# Side-chain swaps in an antibody Fv against a nuclear transport factor 2 family protein

The target is a nuclear transport factor 2 family protein from Erythrobacteraceae.

Target sequence: MFSWLTKSRLQTARAFVEAMNGRDFAQIKNYLADDVRFIDSSGRELQSADKCLELFHRLLATAPDLQIEIGAIAERGNDILISGRSKTSTAELRGASQWRAKVEGGKIIEWQMYSNRLTPSLILLLMKDES

Starting Fv, with heavy (H:) and light (L:) chains each numbered sequentially: VH: QVQLQESGAELVRPGASVKLSCKASGYTGTSYYMNWVKQRPGQGLEWIGNIKTSSGNTNYNQKFKDKATLTVDKSSNTAYIQLSSPTSEDSAVYYCTRYDGSISYWGQGTTLTVSA VL: DIQLTQSPALMSASPGEKVTMTCSASSSVDLLYWYQQKPRSSPKPWIYLGSKLVSGVPARFSGSGSGTSYSLTISSMEAEDAATYYCQQGDSYPLTFGGGTKLELK

Predicted starting complex, target first:
Amino acid sequence: MFSWLTKSRLQTARAFVEAMNGRDFAQIKNYLADDVRFIDSSGRELQSADKCLELFHRLLATAPDLQIEIGAIAERGNDILISGRSKTSTAELRGASQWRAKVEGGKIIEWQMYSNRLTPSLILLLMKDES
Amino acid sequence: QVQLQESGAELVRPGASVKLSCKASGYTGTSYYMNWVKQRPGQGLEWIGNIKTSSGNTNYNQKFKDKATLTVDKSSNTAYIQLSSPTSEDSAVYYCTRYDGSISYWGQGTTLTVSA
Amino acid sequence: DIQLTQSPALMSASPGEKVTMTCSASSSVDLLYWYQQKPRSSPKPWIYLGSKLVSGVPARFSGSGSGTSYSLTISSMEAEDAATYYCQQGDSYPLTFGGGTKLELK
């Protein structure tokens, strides 16, 4: 029972990254819980799938060559921990990255980015009040 | 910048299979979908299907499943649509389009005319 | 399949008039897009996620709605706005378009 549930949650997190890499917004939406929390590397948060979808549309339009390369993925308690690289010609988004996901019912309910250094707040970068 | 260049206009006889192409340039990545859309003169847009450029996996609109075959050549960044047994109902402009965040990129369209 | 119904199919507006057109979905959608198409040109992305303007789209355009009911509004018609507008849903395969609203300059 534990191993099946572990693989299912881990596979959900991996599939979400693959959907992002494929620009498959139907699948991106399907993997997001309606009340998902997105937390960027500065600790800023977005609530709801609607806000996350807006963020992801802007992210992929800003960095059309962005690909997330998973290096390692592991379960720790109720969290899925992901380490890897963001590959892109957009310097602000490039480099080694870590993520933490909570998965319930086949959906991401929480997604947190970590970056070690000068990575700008993704939310401020993409969701600022430009009209 | 992403650009999609489609093959030139085609005139074919009924029943003569035809293959249209869409070459991507600018950014071509390894893991996204190329879509194909049909537009008959003076009419709306119909989604035919798409193909994942990294794997060749396809999704088809049921209406076109027996009409269209989508393929991709990764080495040339070129997607193809092959239309089997064309009839006058297949005369249309065929667009390739790529979804990329808040912006979709569209080819210029290829006009296919199936002469009676 | 999610069917999109656009209304009206054809409309006219004089310069300066407010224009509103609608897109109704047969079931709830979140990934709703609008395109502008002029004769002999490919569709151009115009609005994403029902309400967000694509970069370069004039501020007189707006989108609104959610669920099964969406609209596109032009606050003050300009001659260059004469075009056909299509909505499109990205929520599920097959991806589908509305039948279009042709907007003519009166």

All structures and binding outcomes here are computed predictions, and none has been checked by experiment.

## 1. H:Gly101Val

H:Gly101, in CDR-H3, lies lightly against target Phe25 and His57. With valine in its place, the binder is predicted to fall far short of the starting design, which remains the current lead. No reliable binding pose emerges. The site may lack room for a side chain, or the loop may need a backbone shape that glycine adopts most easily.

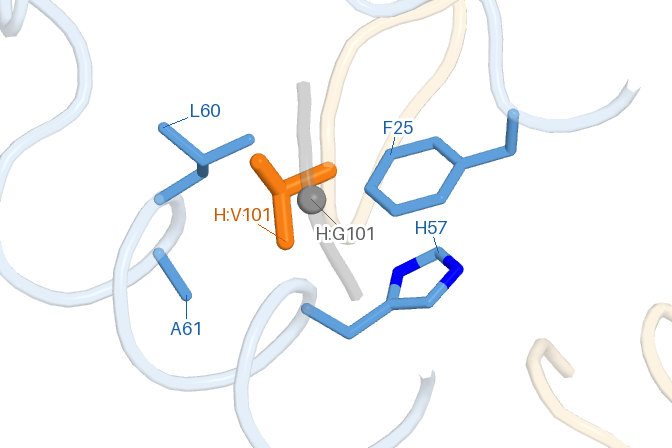
H:Gly101Val near target Phe25, His57, Leu60 and Ala61, with the old side chain in gray, the new one in orange and target residues in blue. Here and below, any dashes link polar atoms that lie close in one sampled model; the text goes by what most predictions agree on, which may be fewer bonds.

## 2. L:Lys52Tyr

L:Lys52, in CDR-L2, packs against target Glu54 and forms a salt bridge with it. Taken alone, the tyrosine variant is expected to bind far less tightly than the current lead. Its position on the target becomes uncertain. Tyrosine has no positive charge to offer the glutamate, so the lost ion pair is a likely cause.

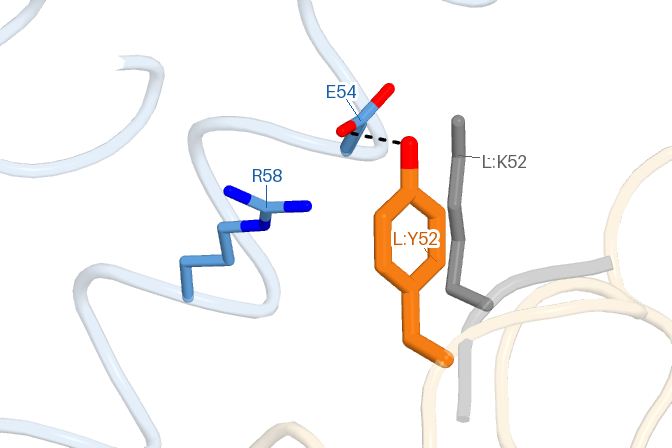
L:Lys52Tyr with target Glu54 and Arg58.

## 3. H:Tyr32Asp

H:Tyr32, in CDR-H1, only grazes target Gly22. With aspartate introduced, predicted affinity falls steeply, and no convincing complex forms. So faint a contact does not explain the loss, but the aromatic ring may support the binder's own loops in a way that a small, charged group cannot.

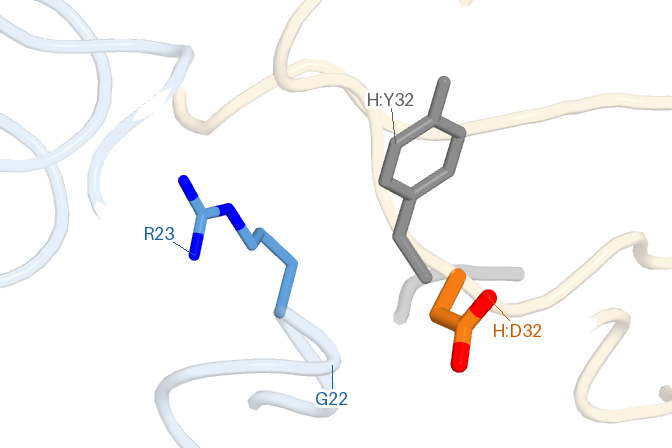
H:Tyr32Asp with target Gly22 and Arg23.

## 4. H:Gly101Asp

This swap puts an acid at the glycine that skims target Phe25 and His57. With it in place, the modelled binder appears to trail the current lead badly. Again there is no trustworthy pose. Since both a hydrophobic and a charged residue fare poorly, the trouble probably lies in having a side chain here at all.

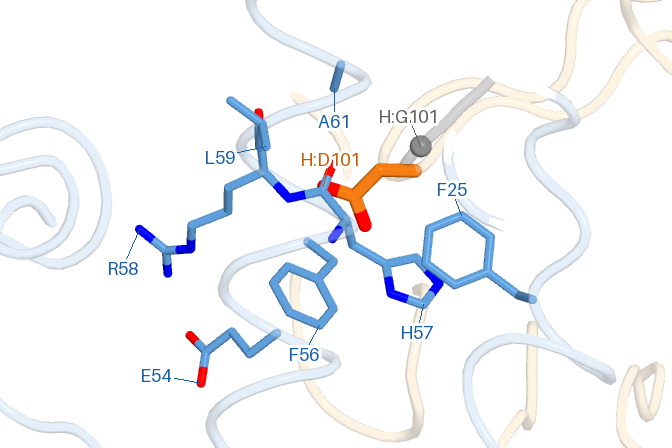
H:Gly101Asp, laid onto the earlier design's pose, with target Phe25, Glu54, His57, Arg58 and Ala61.

## 5. H:Ser102Arg

H:Ser102, next along CDR-H3, makes slight contact with target His57 and Ala61. The arginine variant is predicted to lose much of its affinity, and it cannot be placed on the target with confidence. A long, charged side chain may be hard to accommodate where the loop approaches the target helix.

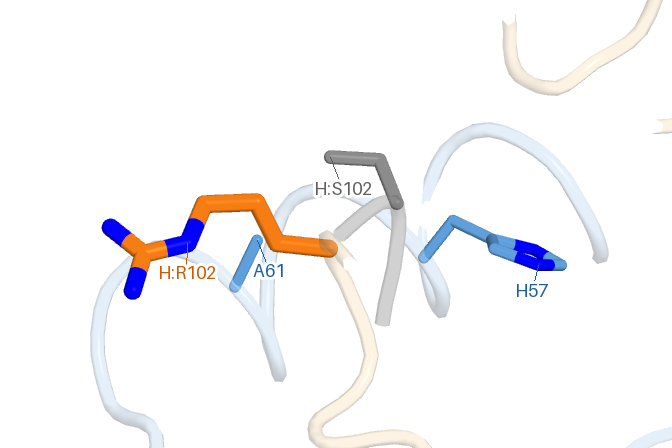
H:Ser102Arg with target His57 and Ala61.

## 6. H:Ser31Met

H:Ser31, in CDR-H1, brushes target Asn21, Gly22 and Gln67. For predicted binding, the swap to methionine is very harmful. The binding mode is left unresolved. These neighbours offer mainly amides and backbone, which plausibly suit a small hydroxyl better than a long, nonpolar chain.

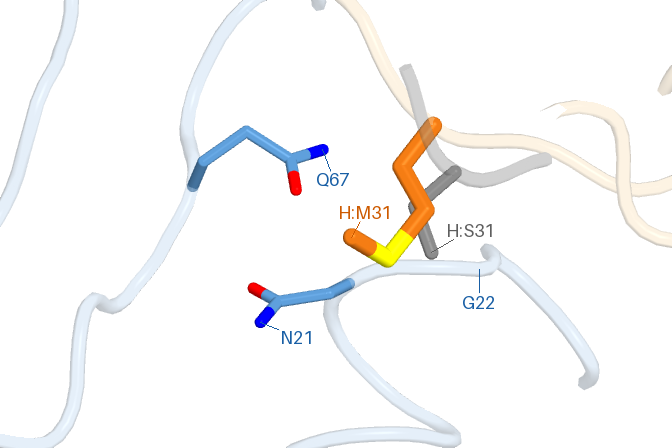
H:Ser31Met with target Asn21, Gly22 and Gln67.

## 7. H:Ser31Leu

The same serine, at the edge of target Asn21, Gly22 and Gln67, now becomes leucine. With this swap in place, the binder underperforms the current lead by a wide computed margin and again has no dependable pose. Flexible methionine and branched leucine give the same result, suggesting that this polar patch disfavors hydrophobic bulk.

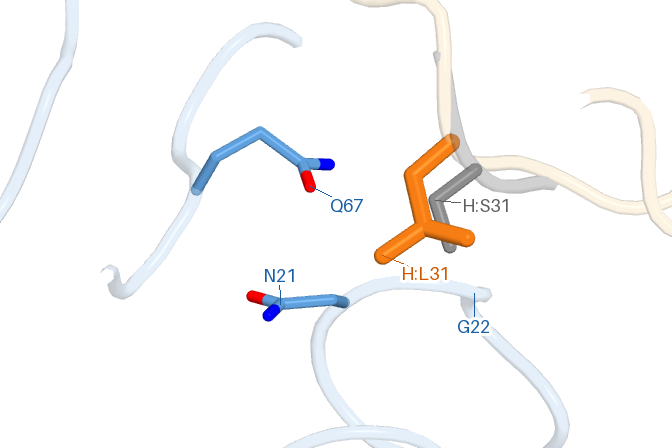
H:Ser31Leu with target Asn21, Gly22 and Gln67.

## 8. H:Gly101Tyr

Here an aromatic ring replaces the glycine beside target Phe25 and His57. Taken alone, this variant is expected to bind much more weakly than the current lead. No credible docking arrangement is found. Although tyrosine could in principle stack with either target ring, its agreement with valine and aspartate points to a limit of space or backbone geometry.

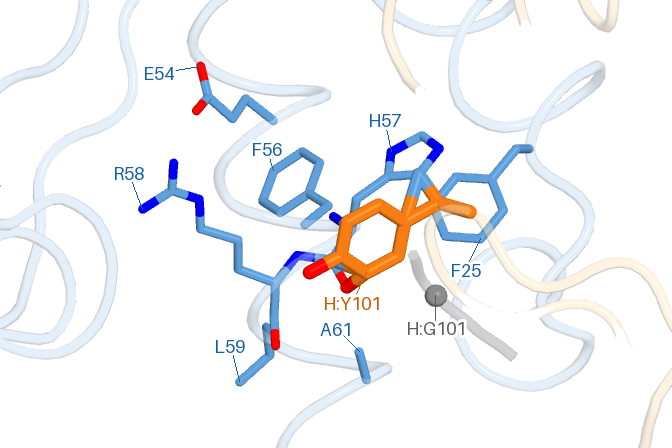
H:Gly101Tyr with target Phe25, Glu54, His57, Arg58 and Ala61.

## 9. L:Leu49Tyr

L:Leu49, in CDR-L2, rests against target Leu53, Glu54 and His57. With tyrosine introduced, modelled affinity drops sharply, and the complex is no longer well defined. Leucine probably fits this helical face closely, leaving little room for a longer, rigid ring. The starting design is still the current lead.

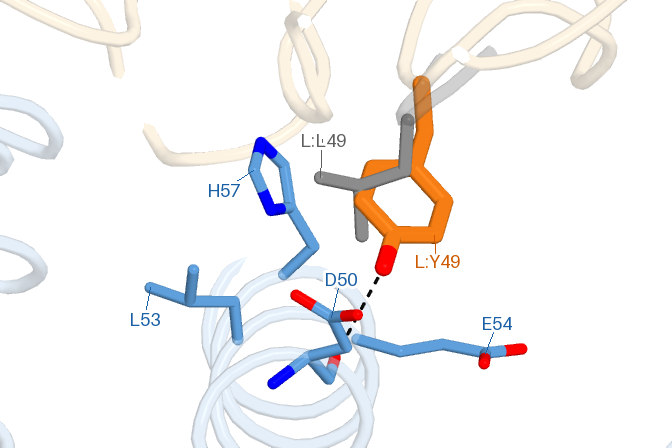
L:Leu49Tyr with target Asp50, Leu53, Glu54 and His57.

## 10. H:Thr30Asp

H:Thr30, in CDR-H1, has only marginal contact with target Gln67. With aspartate in place, the binder appears in the prediction to outbind the starting design, and this variant becomes the current lead.

H:Asp30 forms a salt bridge with target Lys87. Nearby, H:Tyr27 gains a backbone-to-backbone hydrogen bond with target Asp65 and packs against Ser89, while releasing Pro64. L:Leu31 loses its packing on target Leu53. The likely benefit is that a nearly idle position now meets a complementary charge, which may also settle the surrounding loop.

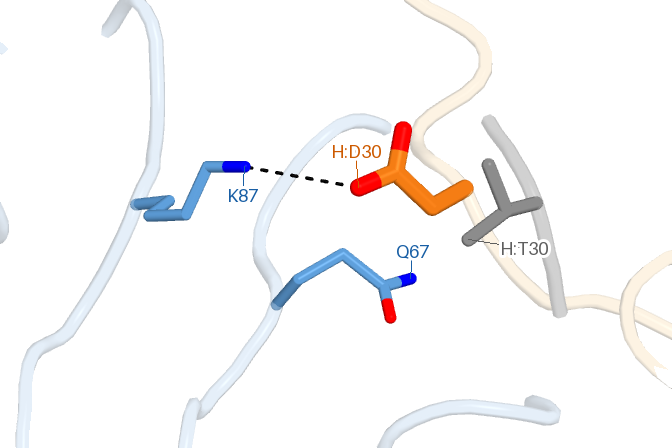
H:Thr30Asp with target Gln67 and Lys87.

## 11. H:Lys52Asn

On the H:Asp30 background, H:Lys52 in CDR-H2 just reaches target Glu18. The asparagine variant is predicted to keep about the same affinity, and the swap is not carried forward.

H:Asn52 has no persistent target contact, and the pose shifts. H:Asn50 gains a hydrogen bond to target Asp24, and L:Leu31 regains target Leu53. H:Tyr27 trades its backbone-to-backbone bond with target Asp65 for another hydrogen bond to that residue's backbone, and leaves Ser89. H:Ser31 loses a backbone hydrogen bond to target Gln67. These changes seem to cancel, implying that this lysine contributes little.

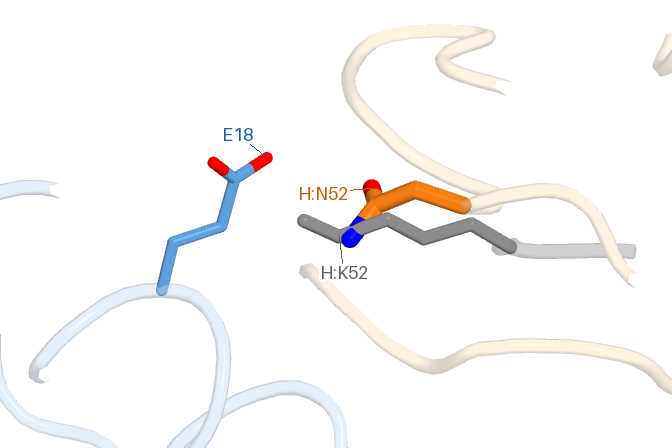
H:Lys52Asn with target Glu18.

## 12. H:Asp100Glu

H:Asp100, in CDR-H3, packs against target Arg23 and forms a salt bridge with it. For predicted binding, lengthening it to glutamate is harmful, so the current lead keeps aspartate.

H:Glu100 preserves both interactions, and L:Leu31 recovers target Leu53. However, CDR-H1 loses the salt bridge from H:Asp30 to target Lys87, along with the backbone hydrogen bonds from H:Tyr27 to target Asp65 and from H:Ser31 to target Gln67. The extra methylene may nudge the heavy chain out of position. Even a swap that conserves charge can disturb contacts in another loop.

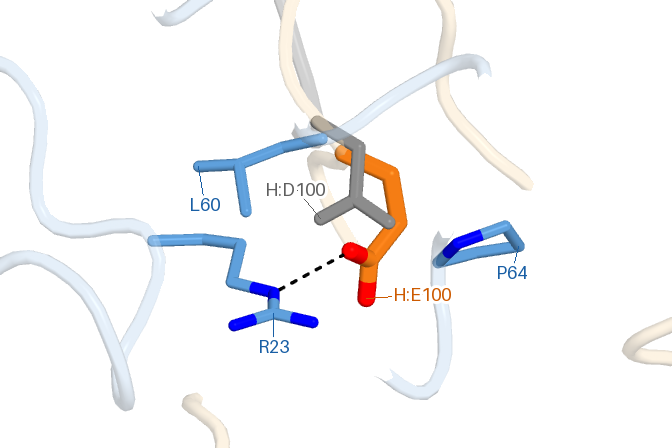
H:Asp100Glu with target Arg23, Leu60 and Pro64.

## 13. H:Tyr32Trp

In the current lead, H:Tyr32 lightly touches target Asn21 and Gly22. With tryptophan in place, the binder is predicted to outperform that design, and the swap is carried forward alongside H:Thr30Asp.

H:Trp32 merely grazes target Gly22, so its direct contacts do not account for the gain. Together with the aspartate result, this suggests that a large aromatic residue helps hold the binding loops in shape.

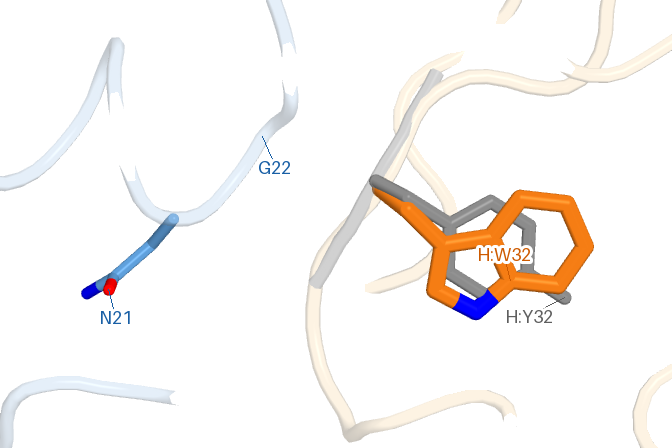
H:Tyr32Trp with target Asn21 and Gly22.

## 14. L:Asp91His

L:Asp91, in CDR-L3, forms a salt bridge with target Lys29. Taken alone, the histidine variant is expected to bind far less tightly than the current lead, and the swap is discarded. No clear pose remains. Histidine removes the negative charge and adds bulk, and the neighbouring salt bridge from L:Asp30 to the same lysine apparently cannot compensate.

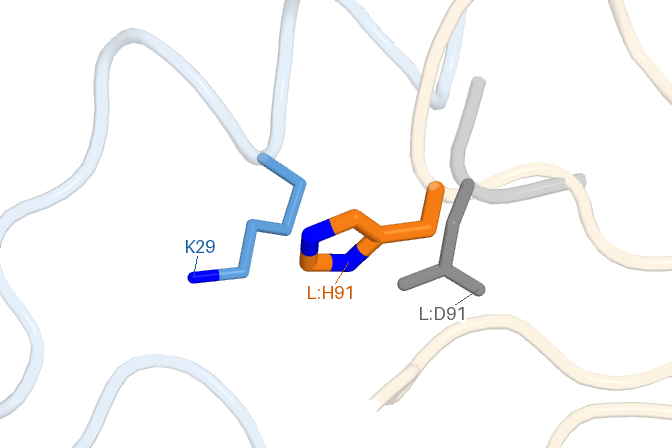
L:Asp91His with target Lys29.

## What this target wants from a binder

The best design is H:Thr30Asp/H:Tyr32Trp, which has a confidently modelled interface and is predicted to bind far better than the starting Fv.

Final sequence: VH: QVQLQESGAELVRPGASVKLSCKASGYTGDSWYMNWVKQRPGQGLEWIGNIKTSSGNTNYNQKFKDKATLTVDKSSNTAYIQLSSPTSEDSAVYYCTRYDGSISYWGQGTTLTVSA VL: DIQLTQSPALMSASPGEKVTMTCSASSSVDLLYWYQQKPRSSPKPWIYLGSKLVSGVPARFSGSGSGTSYSLTISSMEAEDAATYYCQQGDSYPLTFGGGTKLELK

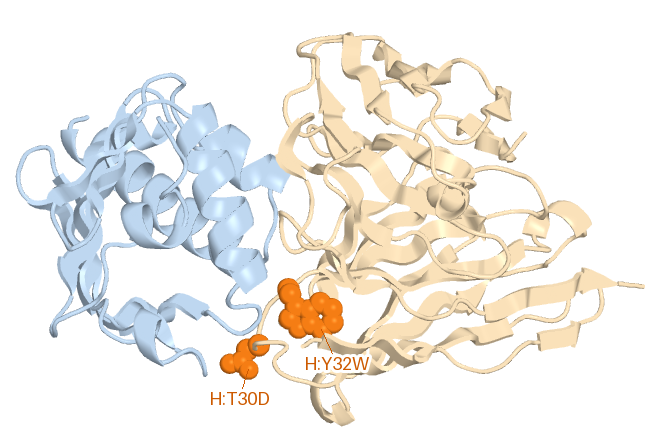
The final complex, with the target in pale blue, the binder in pale orange and the side chains that differ from the start as orange spheres.

On the light chain, the predictions favor complementary charges around a closely packed patch. L:Asp30 and L:Asp91 pair with target Lys29, while L:Lys52 pairs with target Glu54 and, in the final model, Glu130. Aliphatic L:Leu31 covers target Phe25, Lys29 and Leu53, and L:Leu49 joins L:Tyr33 and L:Tyr48 around target His57.

In CDR-H1, they favor an acid at H:30 to meet target Lys87, a small polar residue at H:31 and a large aromatic at H:32. H:Tyr27 lies against target Asp65 and Ser89, and H:Tyr33 against target Gly22 and Asp24.

In CDR-H3, they favor the compact run of H:Asp100, H:Gly101 and H:Ser102. In the final model, H:Asp100 and H:Ser102 make backbone hydrogen bonds with target Ala61 and His57, respectively, and the earlier salt bridge to target Arg23 is no longer evident.

The predictions argue against adding a side chain at H:101, lengthening H:100 or H:102, placing hydrophobic bulk at H:31, putting a small acid at H:32, enlarging L:49, or removing the charge at L:52 or L:91.